# Nanobody mutations against a RimJ/RimL family N-acetyltransferase

The target is a bacterial RimJ/RimL family protein N-acetyltransferase.

Target sequence: MIEIKLITPDEVEAYWQLRLEALQDSPEAFGATYEDSVVTPLETVRGRIQLRDDNFILGAYTEEGELVGMVGFRREDGTKVRHKGFIWGMFVSARARQQGVGRKMLQRLLERVDGVEGLDQVTLMVVTSNEQARKLYLSLGFEVFGLERHALKYKGVYYDEELMVYWLNRR

Starting nanobody, numbered sequentially: QVQLQESGGGLVQAGGSLRLSCAVSGITFSTNFIYWYRQAPGKQRELVAIIDNKDRPFYADSAKGRFTISRDNTKNTVYLQMDNLKPEDTAVYYCNAFWKSRSYWGQGTQVTVSS

Co-folded model of the target and the binder:
């Protein structure tokens, strides 16, 4: 049984361990690198964890209380773009995969942000080689609206990214 | 189109000072963390300083007491004041920020400290 809940600043150590695991496991899925990130002081990481309705990180926890998945959401702050927000940092640990954890986190995220006044759309980026994630996002109602060729380059390898959007409120 | 652009590097004698600037565009500047890294030839890039979304600084041990990071939100610019420079501070200095799951870096500015 997996519990989906907010990651709080008090859980920064577990969060950071999982984030660093993600950067090592799937380096092509993230814009940050393990090498640059591992030296970040924990106090700085704690400051990244916000507890706002429009800026938060969800965690997936086992019955034993182990953090095995994460996904962040942040509303855009600019005057002309406050109707938009984006998903970032999506990761499910290999030890928890194929148990529907990613779907549960994203469903909870979308339910949560649907109540945010003035928010019309949620965007994300996914490397094209990650077919499992791409299929998951499509199944939840995300649509592809763009392709960025050579979006990332890591250790001599180029990665393309699809840009995807989920539309909230159909008023 | 996120852009970071460093400036202010140059040649300076040991014990001297330089002020680096990082001009940032294309992101919500005032609520983002801005990082300074440096890389000497043949070495791995290392963290120097961070300024967070509340203007609180962090300094790596190599920078404490000698470097000061600050931010001017009206100019979307982060500064790194480097005092009492040593030859081992010679490196290309980069600023870095994250936006929408991406890491953005400037082109770098060369700092050379002669003995």
């Amino acid at each position: 049984m997996i519990e989906i809940k907010l990651i709080t600043p008090d859980e920064v150590e577990a969060y950071w361990q999982l984030r660093l695991e993600a950067l090592q496991d799937s380096p092509e899925a993230f814009g940050a690198t393990y090498e640059d990130s591992v030296v970040t002081p924990l106090e700085t990481v704690r400051g990244r964890i916000q507890l706002r309705d429009d800026n938060f990180i969800l965690g997936a926890y086992t019955e034993e209380g182990e953090l095995v998945g994460m996904v962040g959401f942040r509303r855009e702050d600019g005057t002309k773009v406050r109707h938009k927000g984006f998903i970032w940092g999506m990761f499910v640990s290999a030890r928890a995969r194929q148990q529907g954890v990613g779907r549960k986190m994203l469903q909870r995220l979308l339910e949560r942000v649907d109540g945010v006044e003035g928010l019309d759309q949620v965007t994300l980026m996914v490397v094209t080689s990650n077919e499992q994630a791409r299929k998951l996002y499509l199944s939840l109602g995300f649509e592809v609206f763009g392709l960025e060729r050579h979006a990332l380059k890591y250790k001599g390898v180029y990665y393309d990214e699809e840009l995807m959007v989920y539309w909230l409120n159909r008023r | 189109q996120v852009q970071l652009q460093e400036s202010g590097g140059g040649l300076v004698q040991a014990g001297g000072s330089l002020r680096l600037s990082c001009a940032v565009s294309g992101i919500t500047f005032s609520t983002n963390f801005i990082y300074w890294y440096r890389q000497a030839p043949g070495k791995q890039r290392e963290l120097v300083a961070i300024i967070d979304n509340k203007d609180r600084p962090f300094y790596a041990d190599s920078a404490k007491g000698r470097f000061t990071i600050s931010r001017d939100n009206t100019k979307n610019t982060v500064y790194l004041q480097m005092d009492n420079l040593k030859p081992e501070d010679t490196a290309v200095y980069y600023c870095n920020a994250f936006w929408k799951s991406r890491s953005y870096w400037g082109q770098g500015t060369q700092v050379t400290v002669s003995s």

All structures and binding effects described here come from computation rather than experiment.

## 1. F33W/Y35F

F33W/Y35F is predicted to bind far worse than the starting nanobody. Both CDR1 residues face a target helix: Phe33 rests against its Thr44, Gly47 and Arg48, and Tyr35 hydrogen-bonds to that arginine. The candidate cannot be placed reliably on the target, so crowding by the indole and loss of the hydroxyl are only possible explanations.

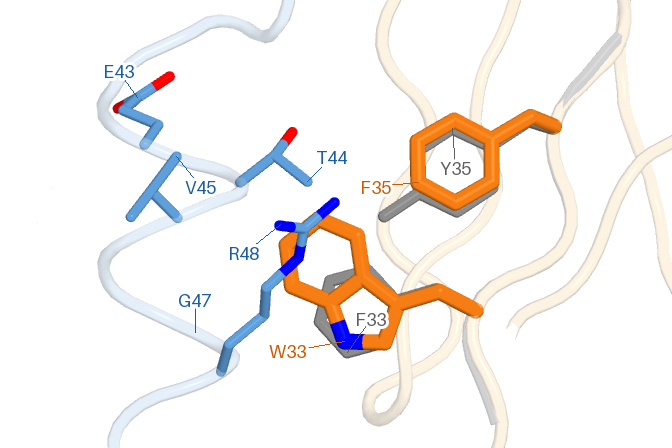
F33W/Y35F overlaid on the earlier pose near target Thr44, Gly47 and Arg48, with old side chains gray, new ones orange and target residues blue. Here and below, any dashes link polar atoms that lie close in one sampled model; the description keeps to bonds found in a majority of the models.

## 2. I50T/F98L

The predicted effect of I50T/F98L is negative. In CDR2, Ile50 covers target Pro41 and Thr44; threonine adds a hydrogen bond to Thr44 but gives up the proline. In CDR3, Phe98 leans on target Ala32, whereas leucine only grazes Ala32 and Arg48. Contacts gained by binder Thr31 and Leu47 apparently do not make up for the thinner nonpolar packing.

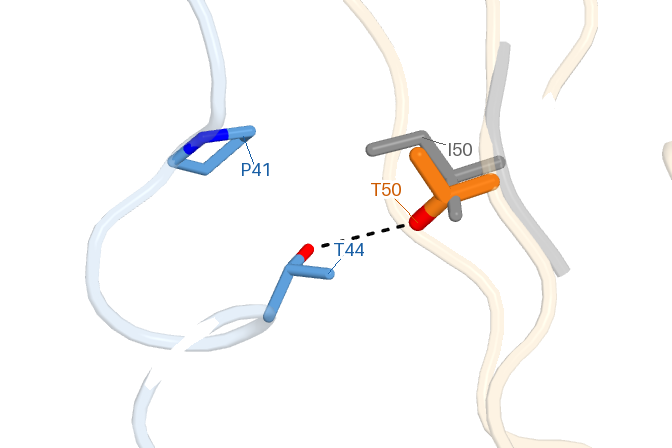
I50T beside target Pro41 and Thr44.

## 3. K100Y/R102L

K100Y/R102L is expected to hurt badly. In the incumbent's CDR3, Lys100 lies against target Phe86 and forms a salt bridge with Glu76, while Arg102 touches target Met125 and pairs with Glu148 and Glu161. No dependable pose emerges. Removing both positive charges from this acidic surface is a plausible cause, though neither mutation is isolated.

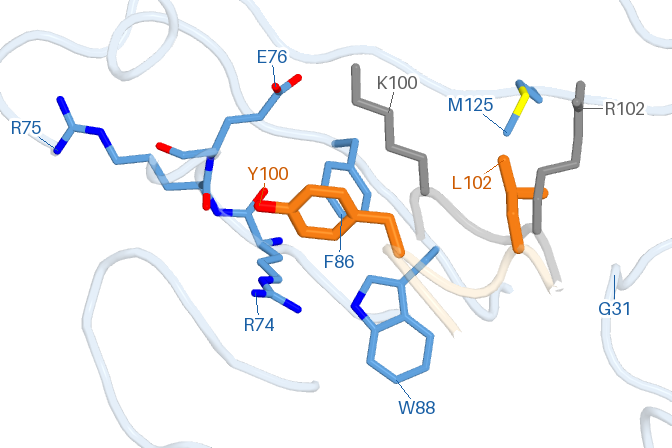
K100Y/R102L superimposed on the earlier pose, with target Glu76, Phe86 and Met125.

## 4. N32I

With N32I alone, the nanobody is predicted to bind much worse. Asn32 in CDR1 hydrogen-bonds to Arg74 on a target strand. An isoleucine side chain cannot accept that bond, and the candidate has no trustworthy pose, suggesting that this arginine needs a polar partner here.

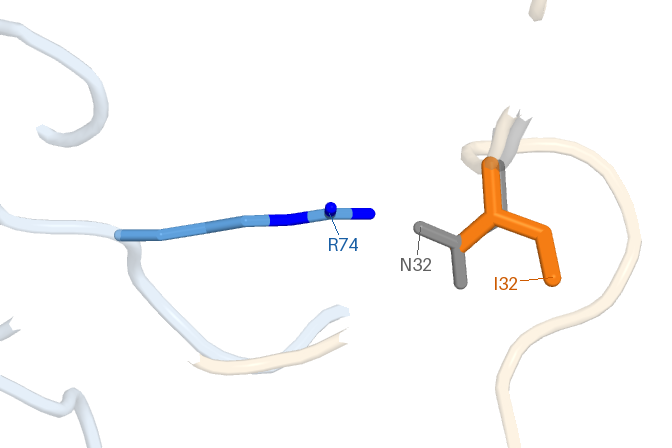
N32I laid over the earlier pose beside target Arg74.

## 5. F58Y/R102K

F58Y/R102K has a strongly negative predicted effect. Phe58 in CDR2 sits against target Pro41, and binder Arg102 bridges target Glu148 and Glu161. Both mutations are conservative, yet the binding mode becomes uncertain. Lysine may not reproduce the guanidinium's geometry, or the added hydroxyl may fit poorly; the contacts cannot decide.

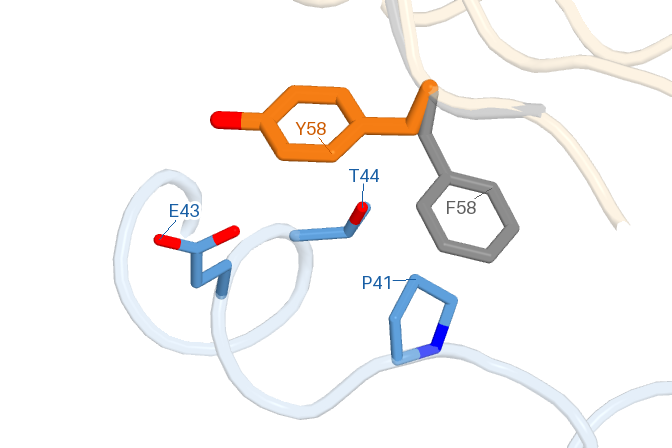
F58Y placed on the earlier pose near target Pro41, Glu43 and Thr44.

## 6. T28S

T28S is expected to help, and this candidate becomes the incumbent. Thr28 in CDR1 touches Asp77 in a target loop. Serine keeps that contact and adds a hydrogen bond to the aspartate's backbone. Losing the methyl group probably frees the hydroxyl to turn toward the loop.

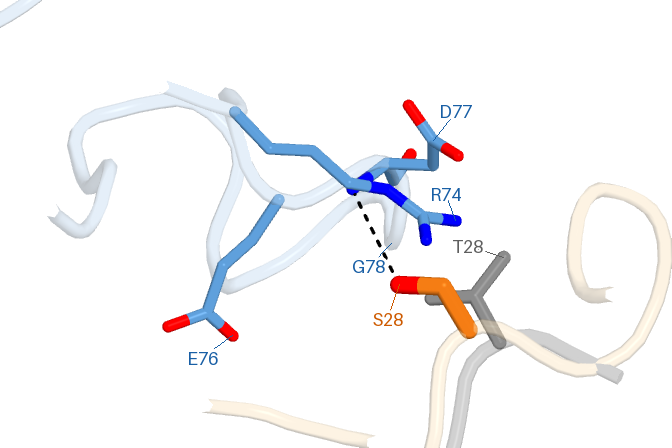
T28S next to target Glu76, Asp77 and Gly78.

## 7. T31G/P57L

T31G/P57L is predicted to bind worse than the incumbent. Thr31 in CDR1 hydrogen-bonds to target Arg74 and Asp77 through its side chain; glycine retains only a backbone bond to Arg74, although binder Ser28 gains a bond to Asp77. Position 57 in CDR2 makes no lasting contact as either residue, so the missing hydroxyl is the likelier cause.

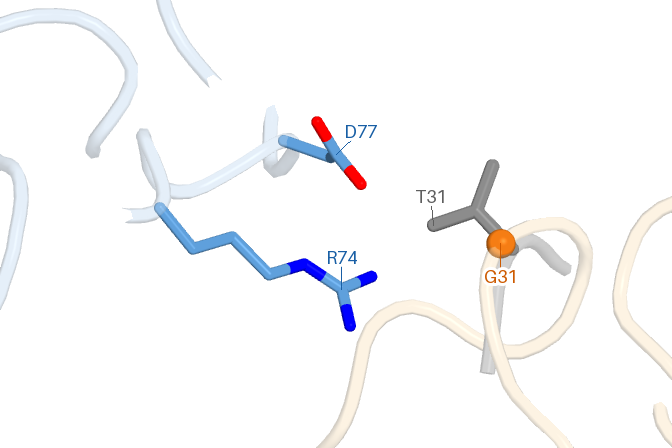
T31G with target Arg74 and Asp77.

## 8. W99F/R102P

For W99F/R102P, the predicted effect is large and negative. Trp99 in CDR3 spreads across target Arg74, Glu76 and Phe86, a patch that phenylalanine may be too small to cover. Proline at 102 cannot pair with the target glutamates and may distort the loop. Without a reliable pose, both explanations remain tentative.

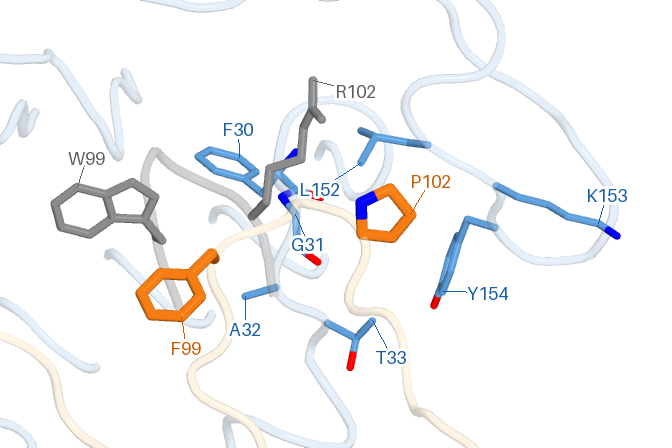
W99F/R102P overlaid on the earlier pose, with target Phe30, Gly31, Ala32 and Leu152.

## 9. T31K

T31K is expected to hurt. Lysine keeps the backbone bond to target Arg74 and lies against Asp77, but loses threonine's side-chain hydrogen bonds and forms no salt bridge. Together with the glycine result, this suggests that a well-placed hydroxyl matters here and that a complementary charge is no substitute.

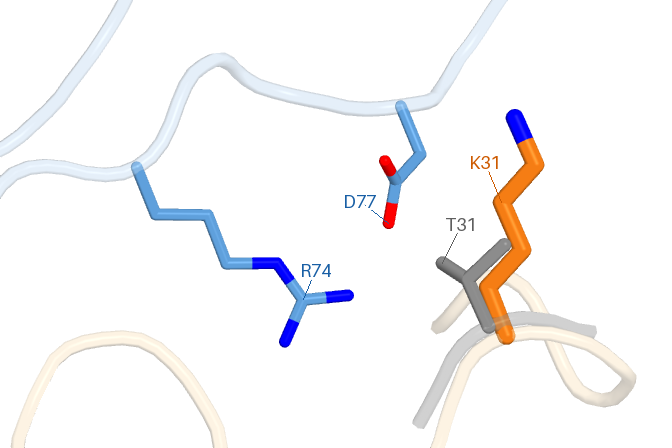
T31K beside target Arg74 and Asp77.

## 10. R56K/F58W

R56K/F58W is predicted to bind better, and both CDR2 mutations are carried forward. Arg56 has no stable partner on the target, whereas lysine forms a salt bridge with Glu43 in the target helix. Tryptophan at 58 keeps the contact with target Pro41 and offers its ring a broader aromatic face. Either change could supply the gain.

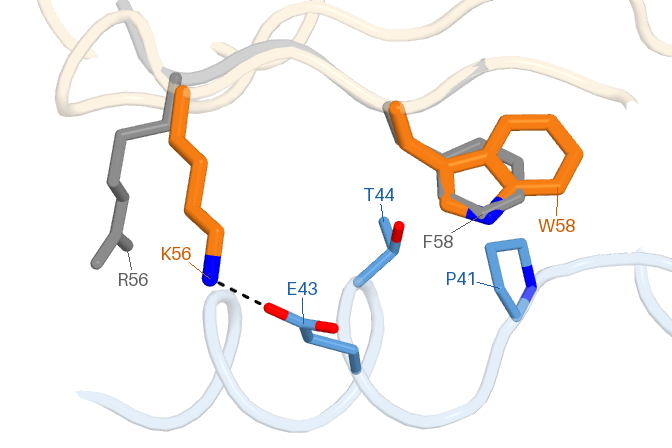
R56K/F58W with target Pro41, Glu43 and Thr44.

## 11. F98E/R102N

The predicted effect of F98E/R102N is positive, making this the new incumbent. Glu98 trades phenylalanine's contact with target Ala32 for salt bridges to Arg19 and Arg48. Asn102 gives up arginine's salt bridges and its contact with target Met125, but hydrogen-bonds to Glu161.

Elsewhere in CDR3, Lys100, Ser101 and Ser103 gain contacts with target Met125, Trp88 and Gly31, respectively. The loop seems to settle more closely while the carboxylate engages a basic patch, though the two mutations cannot be credited separately.

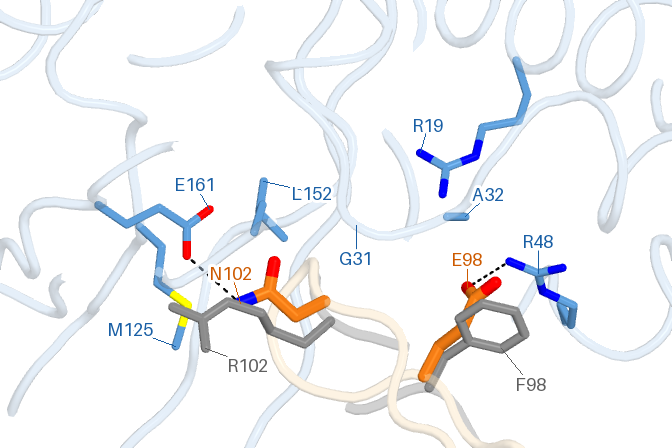
F98E/R102N among target Arg19, Arg48, Met125 and Glu161.

## 12. S101G

S101G leaves predicted binding essentially unchanged, so serine stays. Glycine preserves the main-chain hydrogen bond to target Gly31 but loses the contact with Trp88, and binder Glu98 loses its bridge to target Arg19. Those losses appear tolerable, which suggests that position 101 works mainly through its backbone.

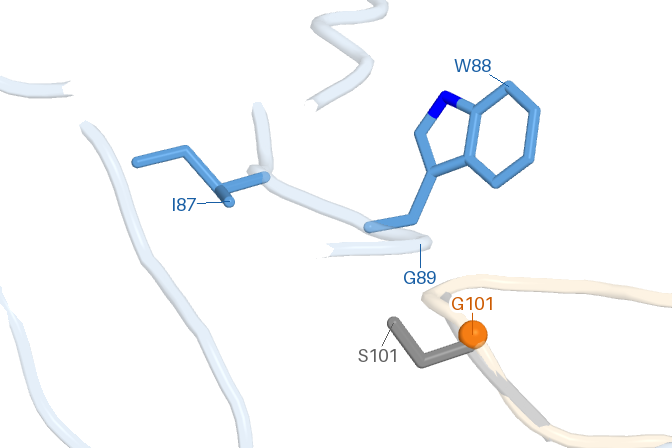
S101G near target Ile87, Trp88 and Gly89.

## 13. S28Y/W99V

S28Y/W99V is expected to hurt severely. Tyr28 touches target Asp77 and Gly78 but lacks serine's bond to the loop backbone. Val99 no longer engages target Arg74, Glu76 or Phe86. Its neighbours suffer too: Glu98 loses target Arg19, and Lys100 loses Met125. Tryptophan may therefore brace CDR3, although the change at 28 could share the blame.

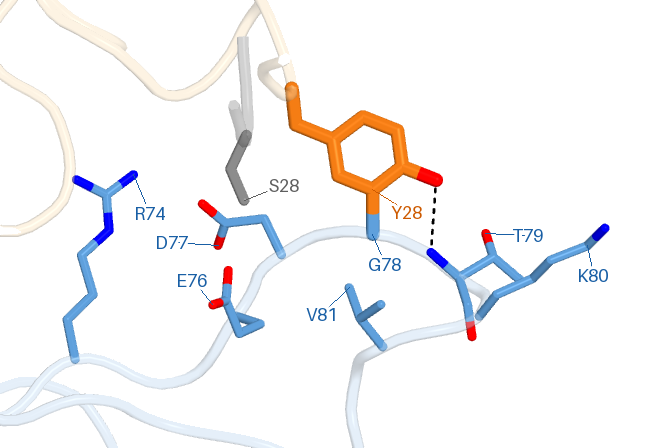
S28Y alongside target Asp77 and Gly78.

## 14. E98F/K100R

The E98F/K100R candidate is predicted to bind far worse. Restoring Phe98 removes the charge that pairs with target Arg19 and Arg48, while arginine puts a bulkier group where Lys100 fits among target Glu76, Phe86 and Met125. No convincing pose results. Since earlier incumbents accommodate Phe98, the trouble may lie with Arg100 or with combining Phe98 and Asn102.

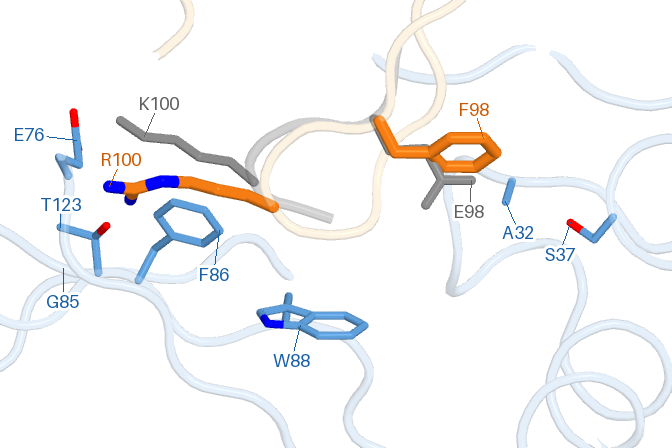
E98F/K100R superimposed on the earlier pose near target Ala32, Glu76 and Phe86.

## 15. S28N/N102S

S28N/N102S has a negative predicted effect. Asn28 makes richer contacts than serine, bonding to the backbones of target Arg75 and Asp77 and to the aspartate's side chain. Ser102, however, loses the bond to target Glu161 and merely brushes Gly31 and Met125, which also lose their contacts with binder Ser103 and Lys100. The loosening of CDR3 probably outweighs any gain in CDR1.

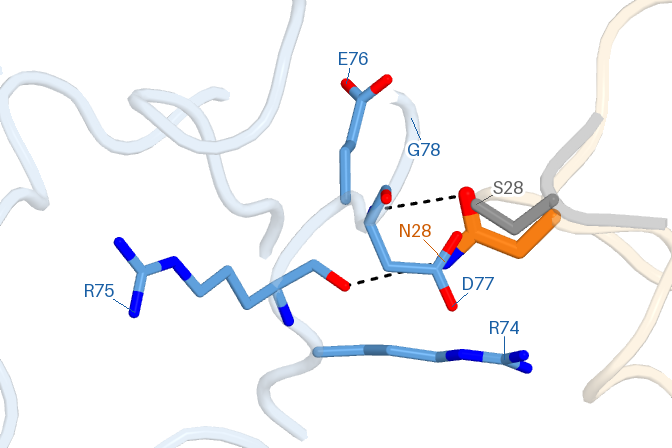
S28N with target Arg75, Glu76 and Asp77.

## 16. F33G/N53R

F33G/N53R is expected to hurt. Glycine abandons the ring's contacts with target Thr44, Gly47 and Arg48. In CDR2, Asn53 only skims target Gly47 and Gln50; arginine rests on Gln50 but brings a like charge near target Arg74. Binder Glu98 and Lys100 also lose target Arg48 and Met125, respectively. Lost packing and repulsion may both contribute.

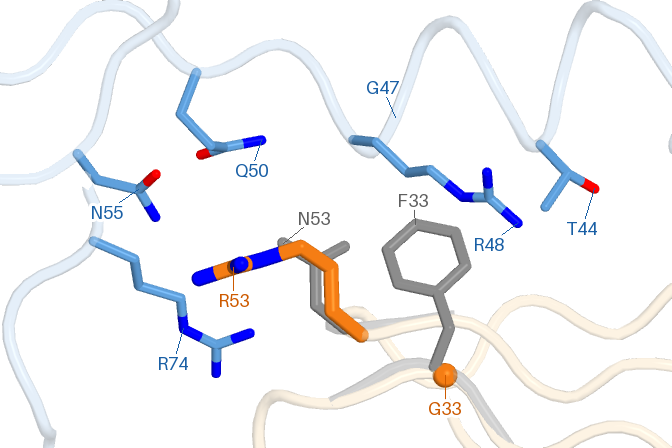
F33G/N53R near target Thr44, Arg48, Gln50 and Arg74.

## What this target wants

The best design carries T28S/R56K/F58W/F98E/R102N and is predicted to bind far better than the start, with a confidently modelled interface.

Final sequence: QVQLQESGGGLVQAGGSLRLSCAVSGISFSTNFIYWYRQAPGKQRELVAIIDNKDKPWYADSAKGRFTISRDNTKNTVYLQMDNLKPEDTAVYYCNAEWKSNSYWGQGTQVTVSS

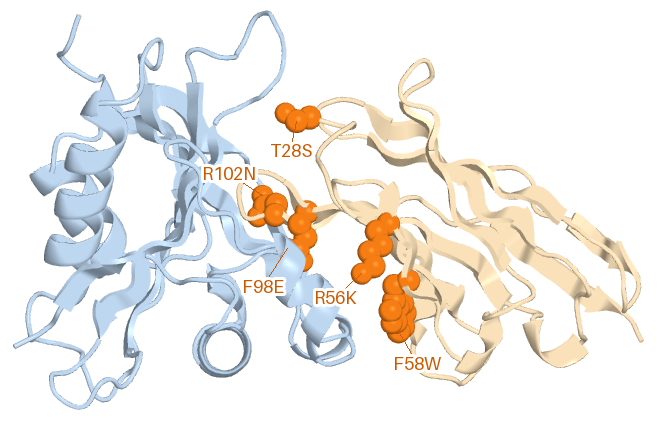
The whole final complex, with the target pale blue, the binder pale orange and side chains that differ from the start as orange spheres.

Around target Arg74 and Asp77, the predictions favor compact hydrogen-bonding side chains in CDR1: Ser28, Thr31 and Asn32, each supported by a single-mutation comparison.

Along the target stretch from Pro41 to Arg48, they favor substantial nonpolar surfaces, supplied by binder Phe33, Ile50 and Trp58. Lys56 accompanies Trp58, but its bridge to target Glu43 is not among the final contacts. Framework Tyr37, Arg45 and Trp105 engage target Asp36, and Leu47 covers target Val39; these positions remain untested.

In CDR3, the favored combination is an acid at 98 facing target Arg19 and Arg48, tryptophan at 99 and lysine at 100 against target Glu76 and Phe86, a backbone bond from 101 to target Gly31, and asparagine at 102 meeting target Glu161. Most of this evidence comes from paired mutations, so Glu98 and Asn102 are best kept together.

The predictions argue against removing CDR1's hydrogen-bonding groups, shrinking the side chains at 33, 50 or 99, and adding positive charge near target Arg74. Even swaps between lysine and arginine at 100 or 102 deserve caution, since each features in a candidate predicted to bind far worse.